# Side-chain substitutions in a minibinder against a CsbD-like protein

The target was a CsbD-like domain-containing protein from Bdellovibrionales: MNKDVIQGKWNEIKGELRKTWGNITDDEFEKTKGDAQAIAGIVQQRYGLAKEDASEKVSSLMNRYAESTKDSLRQGRDEAERKRNH

The starting design was a minibinder of 79 residues: SPKQMVNDVFSYIMFFYKALSLEDKELLVDEVVASMLKDGDRQSAISLIKKLIALAKSKDSTDAKKLVVFLEKKLKEVQ

A model of the two together, with the target as the first chain:
């Protein structure tokens, strides 16, 4: 995966979060250190959601996009091996 | 901007920190740093690696300590 692909994927994730809960700023997100509970806390404070519901939604998004990332890493390795062996 | 690109890449890796294994984190860092160097973005790669070291040091786990070692080696190679 290159930097442009990662930027695109991050913009997609931000779009998903914005559709549900509005903008979380880059600074706010960095303070969470990627902790799903900390992210859920920001969402809860801004939008009055129950903490459990916010945490579950964030974790679901994280898991979905994490699997996409793992698949992209596997495909990159498979393509590199194919070029070297062919 | 280079600063925004670094922030976006860092945020992506941070967002998946727990979901990705140590091996997957290392592979992702290797691929992204190689991409930055290929495009002539050495300072961006340095900035990204430094931000990731700070993140990993904020975690309290054996995998985080291994990641710090990996990142410090990578930083030395890029500088």
């Amino acid at each position: 995966m290159n930097k442009d692909v990662i930027q695109g994927k991050w913009n997609e994730i931000k779009g998903e979060l914005r559709k549900t809960w509005g903008n979380i700023t880059d600074d706010e997100f960095e303070k969470t250190k990627g902790d799903a509970q900390a992210i859920a806390g920001i969402v809860q404070q801004r939008y009055g959601l129950a903490k459990e519901d916010a945490s579950e939604k964030v974790s679901s998004l994280m898991n979905r996009y994490a699997e996409s990332t793992k698949d992209s890493l596997r495909q990159g390795r498979d393509e590199a091996e194919r070029k070297r062996n062919h | 901007s280079p600063k925004q690109m670094v922030n976006d890449v860092f945020s992506y890796i941070m967002f998946f920190y727990k979901a990705l294994s140590l091996e997957d984190k290392e592979l992702l860092v290797d691929e992204v740093v190689a991409s930055m160097l290929k495009d002539g973005d050495r300072q961006s790669a340095i900035s990204l690696i430094k931000k990731l070291i700070a993140l990993a040091k904020s975690k309290d786990s054996t995998d985080a300590k291994k990641l710090v070692v990996f990142l410090e080696k990578k930083l030395k190679e890029v500088q």

The site was largely helical. Binder helix 1 lay against a nonpolar surface that included target Ile6, Trp10, Ile13 and Met62, bordered by the target loop around Gly34. Binder helix 2 covered the target's N-terminus and its Leu73.

All complexes described here were modeled, and all binding outcomes are predictions rather than measurements. Each candidate was made from the best design so far, called the parent, and every substitution was in the binder.

## The nonpolar surface and its rim

The first candidate carried Tyr12Val in helix 1. The tyrosine had touched target Met1, Ile6, Lys9, Trp10 and Ile13, and had both packed against and hydrogen-bonded to target Thr69. The substitution was predicted to disfavor binding. Valine reached only target Ile6 and Trp10, and was probably too short to fill the space left by the ring.

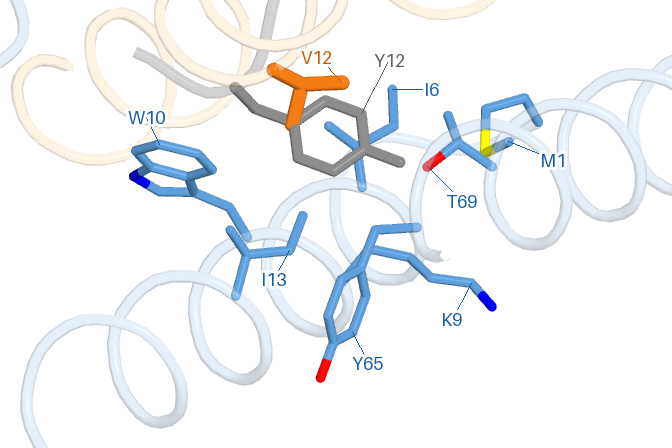
Tyr12Val, with the old side chain in gray, the new one in orange, and target residues including Ile6, Lys9, Trp10 and Thr69 in blue. These views use one predicted model apiece and draw its polar contacts as dashes; the text goes by what most predictions agree on, which may be fewer bonds.

Leu28Ile altered a helix 2 residue that rested on target Met1, Ile6 and Leu73. Judged against the parent, it conferred essentially no change in predicted binding and was not kept. Isoleucine retained only target Leu73, but binder Glu31 now packed against target Met1, which may have offset the loss.

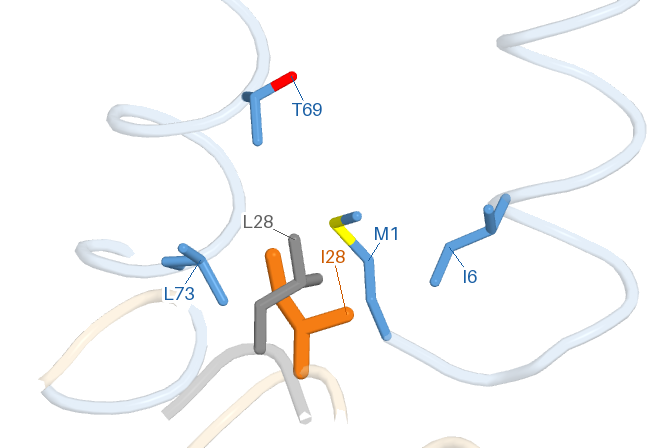
Leu28Ile beside target Met1, Ile6, Thr69 and Leu73.

Phe15Asn and Ser35Asn were made together. The phenylalanine had sat among target Trp10, Ile13, Phe29, Ile39 and Met62, while the serine, in helix 2, touched target Asn2 and hydrogen-bonded to the backbone of target Lys3. This candidate was predicted to perform far worse than the parent, and no reliable bound arrangement emerged. A small amide would be a poor partner for so many nonpolar side chains, although the two effects were not separated.

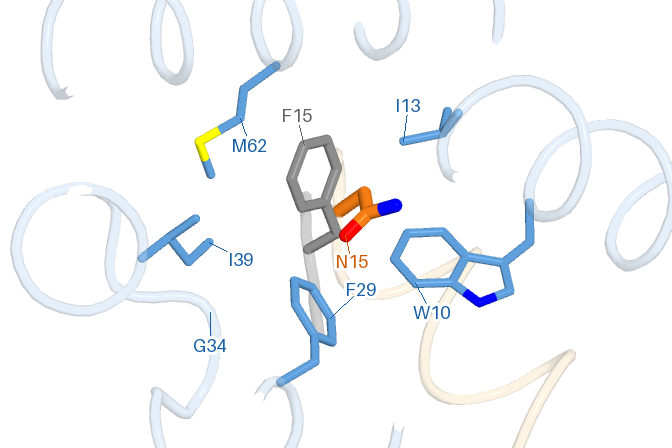
Phe15Asn overlaid on the parent's pose, near target Trp10, Ile13, Phe29, Ile39 and Met62.

Met5Arg and Phe16Asp both lay in helix 1, where the methionine had contacted target Lys3 and Gln7, and the phenylalanine target Ile13, Met62, Tyr65 and Ala66. The pair strongly disfavored predicted binding, leaving the binder's placement uncertain. Repulsion between arginine and target Lys3, the cost of burying a carboxylate, or both could have been responsible.

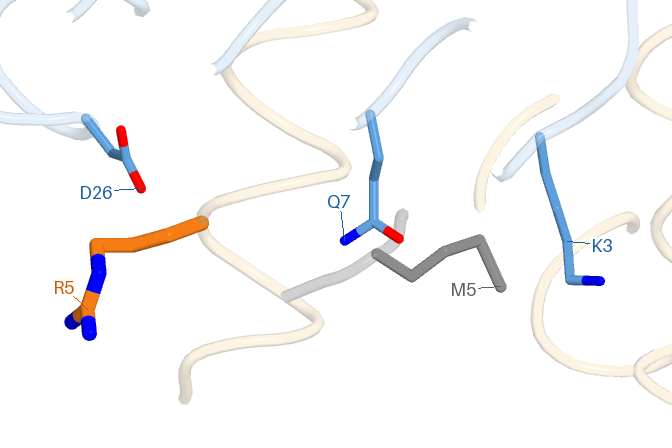
Met5Arg overlaid on the parent's pose, near target Lys3, Gln7 and Asp26.

Val32Phe enlarged a helix 2 side chain that lay against target Lys3 and Ile6. Relative to the parent, it greatly diminished predicted binding. The complex could not be modeled with confidence, perhaps because a space suited to valine could not accept an aromatic ring.

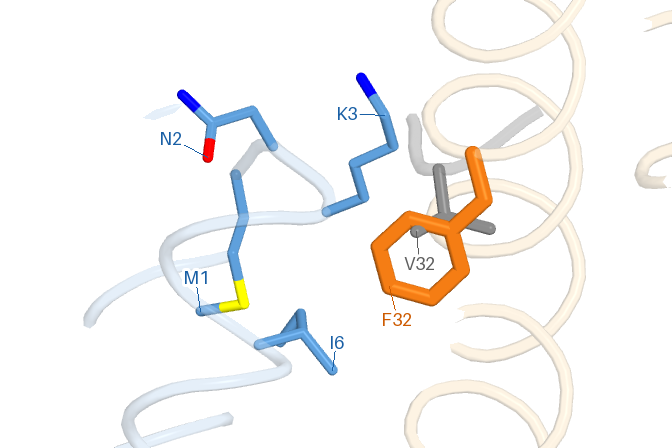
Val32Phe beside target Met1, Asn2, Lys3 and Ile6.

Tyr12Leu returned to the tyrosine that bridged target Trp10 and Thr69. This candidate was predicted to perform on par with the parent, which stayed in place. Like valine, leucine gave up the hydrogen bond, but it reached target Lys9 as well as Ile6 and Trp10, and binder Met14 and Phe15 gained contacts around the target's Gly34 loop. The comparison suggested that nonpolar reach mattered more here than the hydroxyl group.

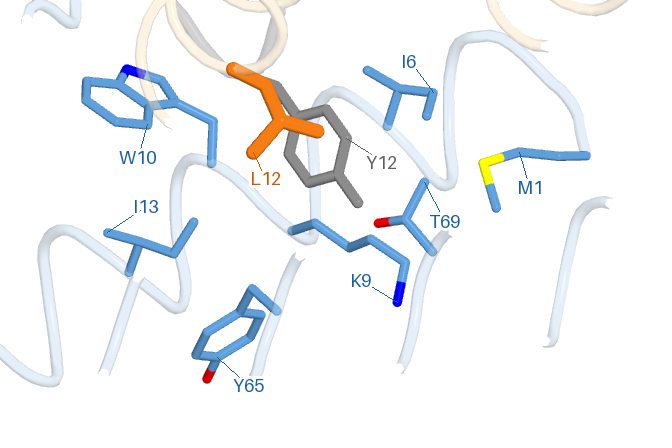
Tyr12Leu among target Ile6, Lys9, Trp10, Ile13 and Thr69.

Phe16Lys replaced, on its own, the ring that met target Ile13, Met62, Tyr65 and Ala66. It was predicted to disfavor binding strongly, and gave no dependable model of the complex. A charged amine would probably have to shed water on this nonpolar patch with little compensation.

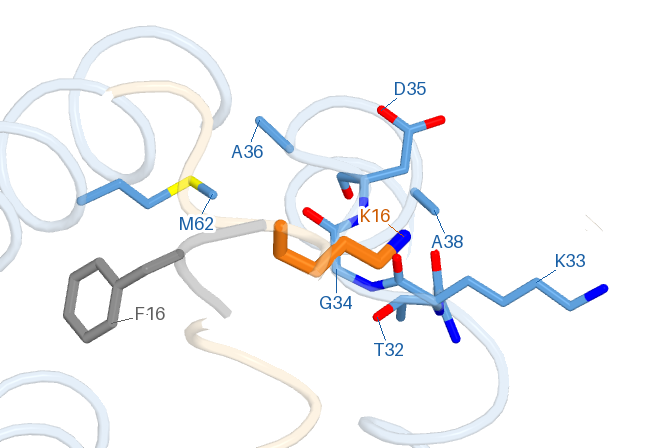
Phe16Lys overlaid on the parent's pose, with target Lys33, Gly34, Asp35 and Met62.

Asp8Ile was combined with Tyr12Val. The helix 1 aspartate had formed a hydrogen bond to target Gln7 and a salt bridge to target Lys14, and both old residues touched target Trp10. Judged against the parent, the pair conferred much weaker predicted binding, with no clear docking position. Because the valine alone had cost less, losing the aspartate's polar contacts probably added to the damage.

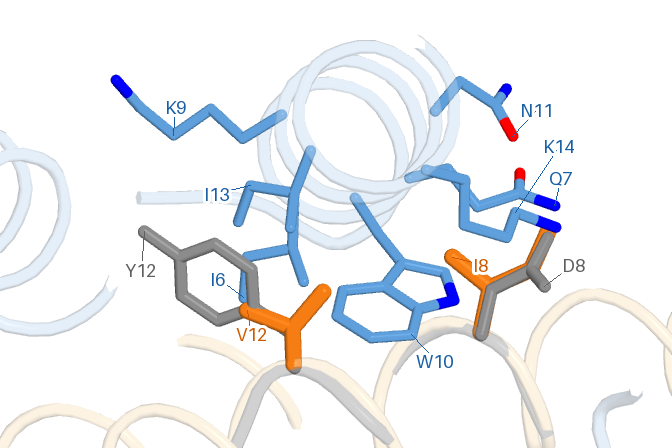
Tyr12Val and Asp8Ile overlaid on the parent's pose, near target Gln7, Trp10, Ile13 and Lys14.

Gln4Glu and Tyr12Arg replaced a helix 1 glutamine that hydrogen-bonded to target Asp26 and the tyrosine lying across target Ile6, Lys9 and Trp10. The candidate was predicted to perform far worse than the parent and could not be placed reliably. Either substitution might have brought like charges together, glutamate with target Asp26 or arginine with target Lys9.

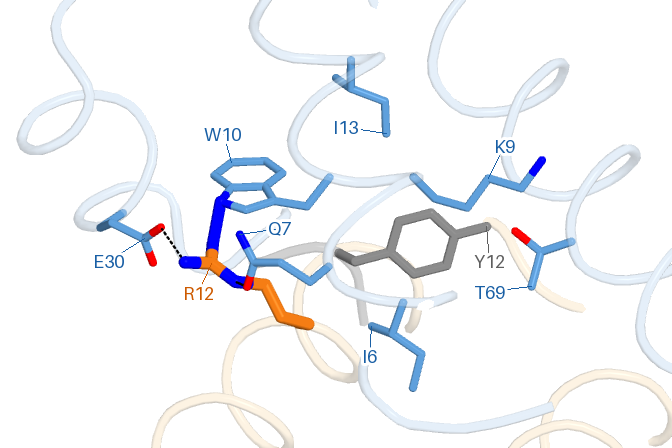
Tyr12Arg with target Ile6, Lys9, Trp10, Ile13 and Thr69.

## The target's N-terminus and Gly34 loop

Asp41Leu changed a binder loop residue that only grazed target Lys3. The substitution was predicted to favor binding, and this candidate became the parent. Leucine packed against target Lys3, plausibly using the hydrocarbon stretch that lies below a lysine's charged tip. Farther away, binder Phe15 gained a backbone hydrogen bond to target Gly34, though that bond had also appeared with the neutral Tyr12Leu.

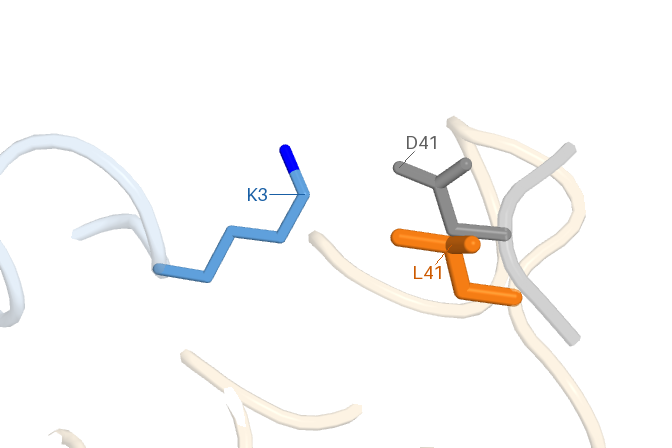
Asp41Leu beside target Lys3.

Met14Ser and Glu31Gln came next. In this parent, the helix 1 methionine rested on target Gly34 and Asp35, and the helix 2 glutamate hydrogen-bonded to the backbone of target Met1. Compared with the parent, the pair conferred improved predicted binding, and both were carried forward. Serine hydrogen-bonded to the backbone of target Lys33 and Asp35, while glutamine packed against target Met1 and Leu73 and bonded to the backbone of each. An amide can donate hydrogen bonds as well as accept them, which may explain that bridge, but the gain could have come from either position.

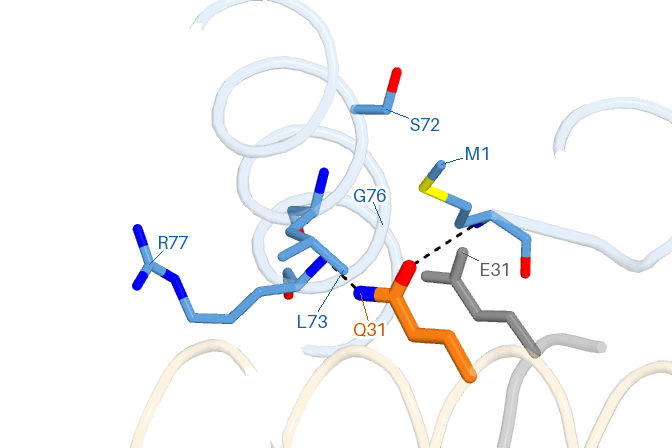
Glu31Gln with target Met1, Ser72, Leu73, Gly76 and Arg77.

Gln4Arg was paired with Phe15His. The glutamine now hydrogen-bonded to target Glu30, and the phenylalanine was surrounded by target Trp10, Ile13, Ala36, Ile39, Val58 and Met62. In the predictions, this candidate performed far worse than the parent. Arginine merely brushed target Gln7. Histidine touched target Trp10 and Gly34 and hydrogen-bonded to target Thr32 and the backbone of target Phe29, but lost the aliphatic contacts. The new bonds probably could not repay that packing, although the arginine may have shared the blame.

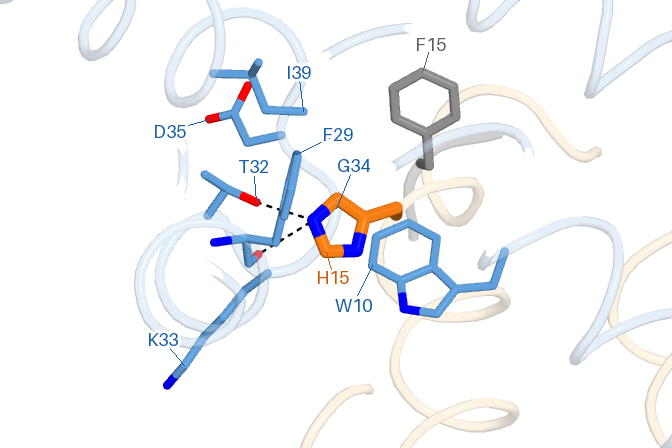
Phe15His near target Trp10, Phe29, Thr32, Gly34 and Ile39.

## The Tyr65 helix of the target and the flanking contacts

Ser14Phe and Phe16Ile replaced the serine bonded to the backbone of target Lys33 and Asp35 and the ring against target Ile13, Met62, Tyr65 and Ala66. Together they favored predicted binding, and the candidate became the parent. The new phenylalanine covered target Lys33, Gly34 and Asp35, and isoleucine lay against target Tyr65, Ala66 and Thr69. Binder Tyr12 gained packing and a backbone hydrogen bond at target Tyr65, and binder Phe15 reached target Leu61. Helix 1 seemed to fit more closely overall, but neither substitution was tested alone.

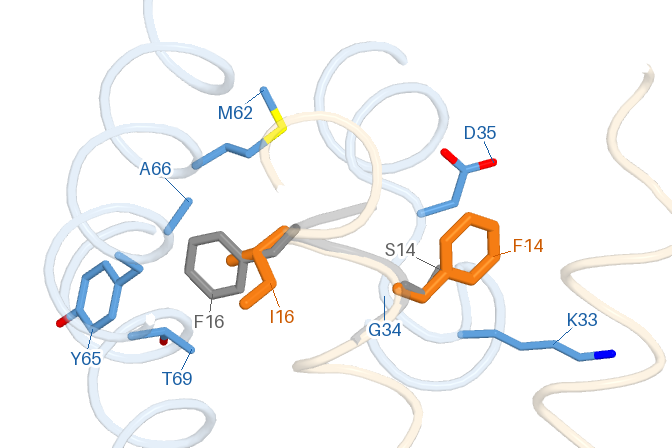
Phe16Ile and Ser14Phe with target Lys33, Gly34, Asp35, Tyr65, Ala66 and Thr69.

Thr62Ser lay in binder helix 4, where the threonine had no persistent contact with the target. Judged against the parent, it left predicted binding about the same and was not retained. Serine also made no lasting contact, so the missing methyl group presumably mattered little.

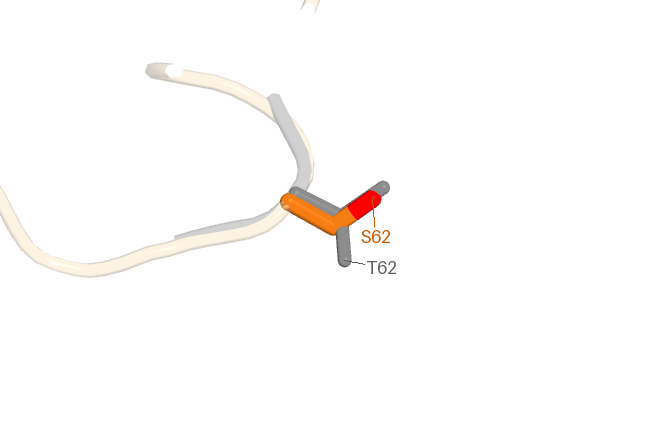
Thr62Ser, with no target residue near enough to be drawn.

Met5Leu and Gln31Leu changed the methionine against target Lys3 and Gln7 and the glutamine bridging target Met1 and Leu73. This candidate was predicted to perform far worse than the parent. The binder shifted on the target, and neither leucine held a steady contact. Leucine's side chain cannot form the glutamine's hydrogen bonds and has less reach than methionine, so either loss may have released an anchor.

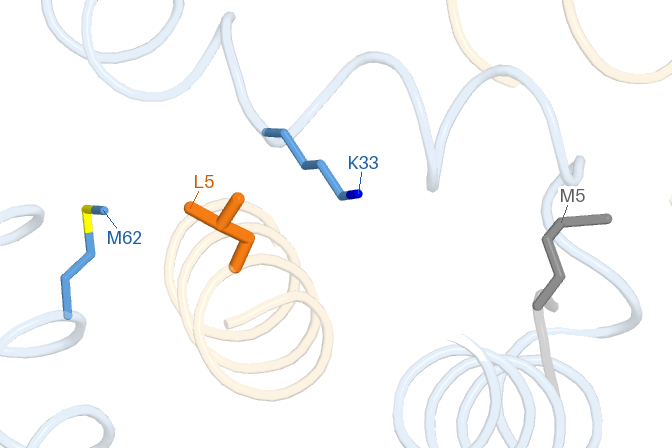
Met5Leu, with the parent overlaid on the candidate's pose, near target Lys33 and Met62.

Ala19Glu was combined with Asp39Trp. The helix 1 alanine had hydrogen-bonded through its backbone to target Lys70, while the helix 2 aspartate formed a salt bridge with target Lys3 and lay close to target Asp4. The pair was predicted to disfavor binding strongly, and no trustworthy complex resulted. Trading a salt bridge for a bulky indole was a plausible cause, though the glutamate could not be excluded.

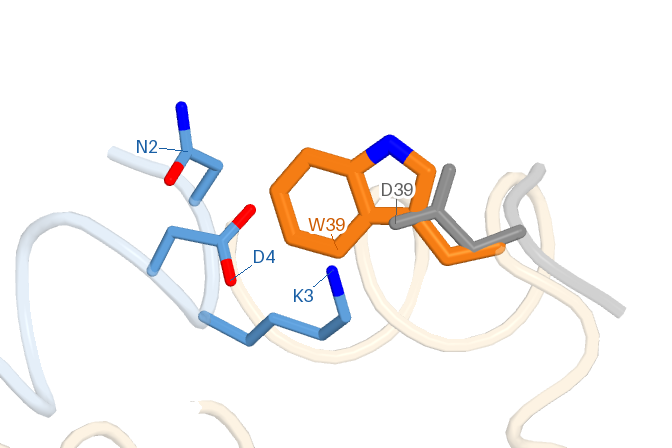
Asp39Trp overlaid on the parent's pose, beside target Asn2, Lys3 and Asp4.

Phe10Gln and Ile16His altered a helix 1 ring that scarcely reached target Lys33 and the isoleucine on target Tyr65, Ala66 and Thr69. Relative to the parent, they diminished predicted binding. Glutamine remained marginal to the interface. Histidine packed against target Met62, Tyr65 and Ala66 and bonded to the backbone of that alanine, but binder Tyr12 lost its bond to target Tyr65. A polar ring may have suited this patch poorly, although its effect was not isolated.

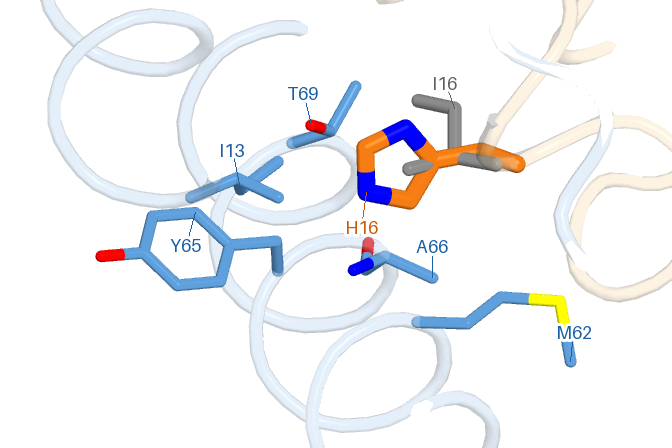
Ile16His among target Ile13, Met62, Tyr65, Ala66 and Thr69.

Ser11Gln and Phe15Arg were made together in helix 1. The serine had touched target Trp10 and bonded to the backbone of target Lys33, and the phenylalanine filled the pocket around target Ile13, Ile39, Val58 and Leu61. The candidate was predicted to perform far worse than the parent, with its bound position unresolved. Burying a charge in that pocket was probably costly, and the longer glutamine may have added crowding.

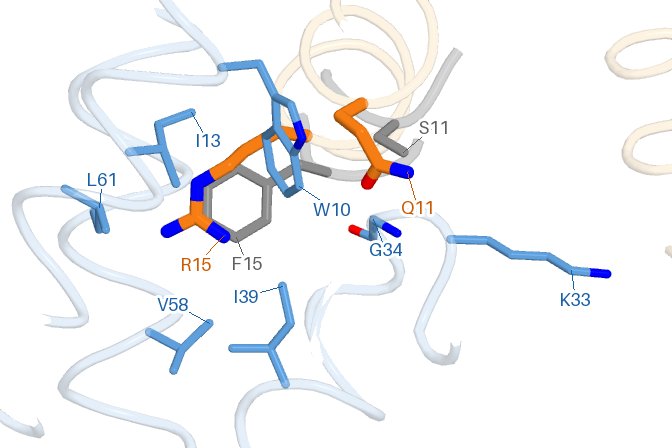
Phe15Arg and Ser11Gln overlaid on the parent's pose, near target Trp10, Ile13, Lys33, Ile39 and Leu61.

## The interface as a whole

The best design was the Ser14Phe and Phe16Ile candidate, which differed from the start by Met14Phe, Phe16Ile, Glu31Gln and Asp41Leu. Its predicted binding was far better than that of the starting design, and its interface was modeled with confidence.

Its sequence was: SPKQMVNDVFSYIFFIYKALSLEDKELLVDQVVASMLKDGLRQSAISLIKKLIALAKSKDSTDAKKLVVFLEKKLKEVQ

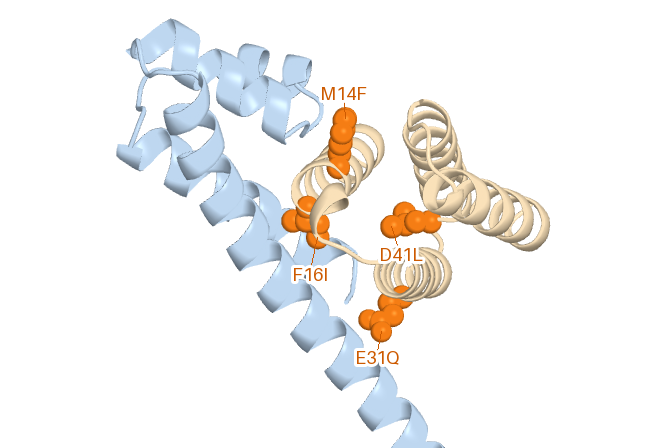
The final complex, with the target in pale blue, the binder in pale orange, and side chains that differ from the start as orange spheres.

The predictions favored a nonpolar face on binder helix 1, with phenylalanine at position 15 in the pocket beside target Trp10, tyrosine or leucine at 12, and a hydrophobic residue at 16. Isoleucine at 16 did best in company with phenylalanine at 14, which covered the target's Gly34 loop. At the target's N-terminus, they favored a compact valine at binder position 32 and leucine at 41 against target Lys3. The best design also held polar contacts through binder Asp8, Ser11, Gln31 and Asp39, although these positions were only ever changed alongside others.

The clearest things to avoid were lysine at binder position 16, a bulky ring at 32 and a side chain as short as valine at 12. Every candidate with a polar or charged residue at 15 also fared far worse, always with a second substitution present. Overall, the predictions favored well-fitted hydrophobic side chains at the center of the site, with hydrogen bonds and charges kept toward its rim.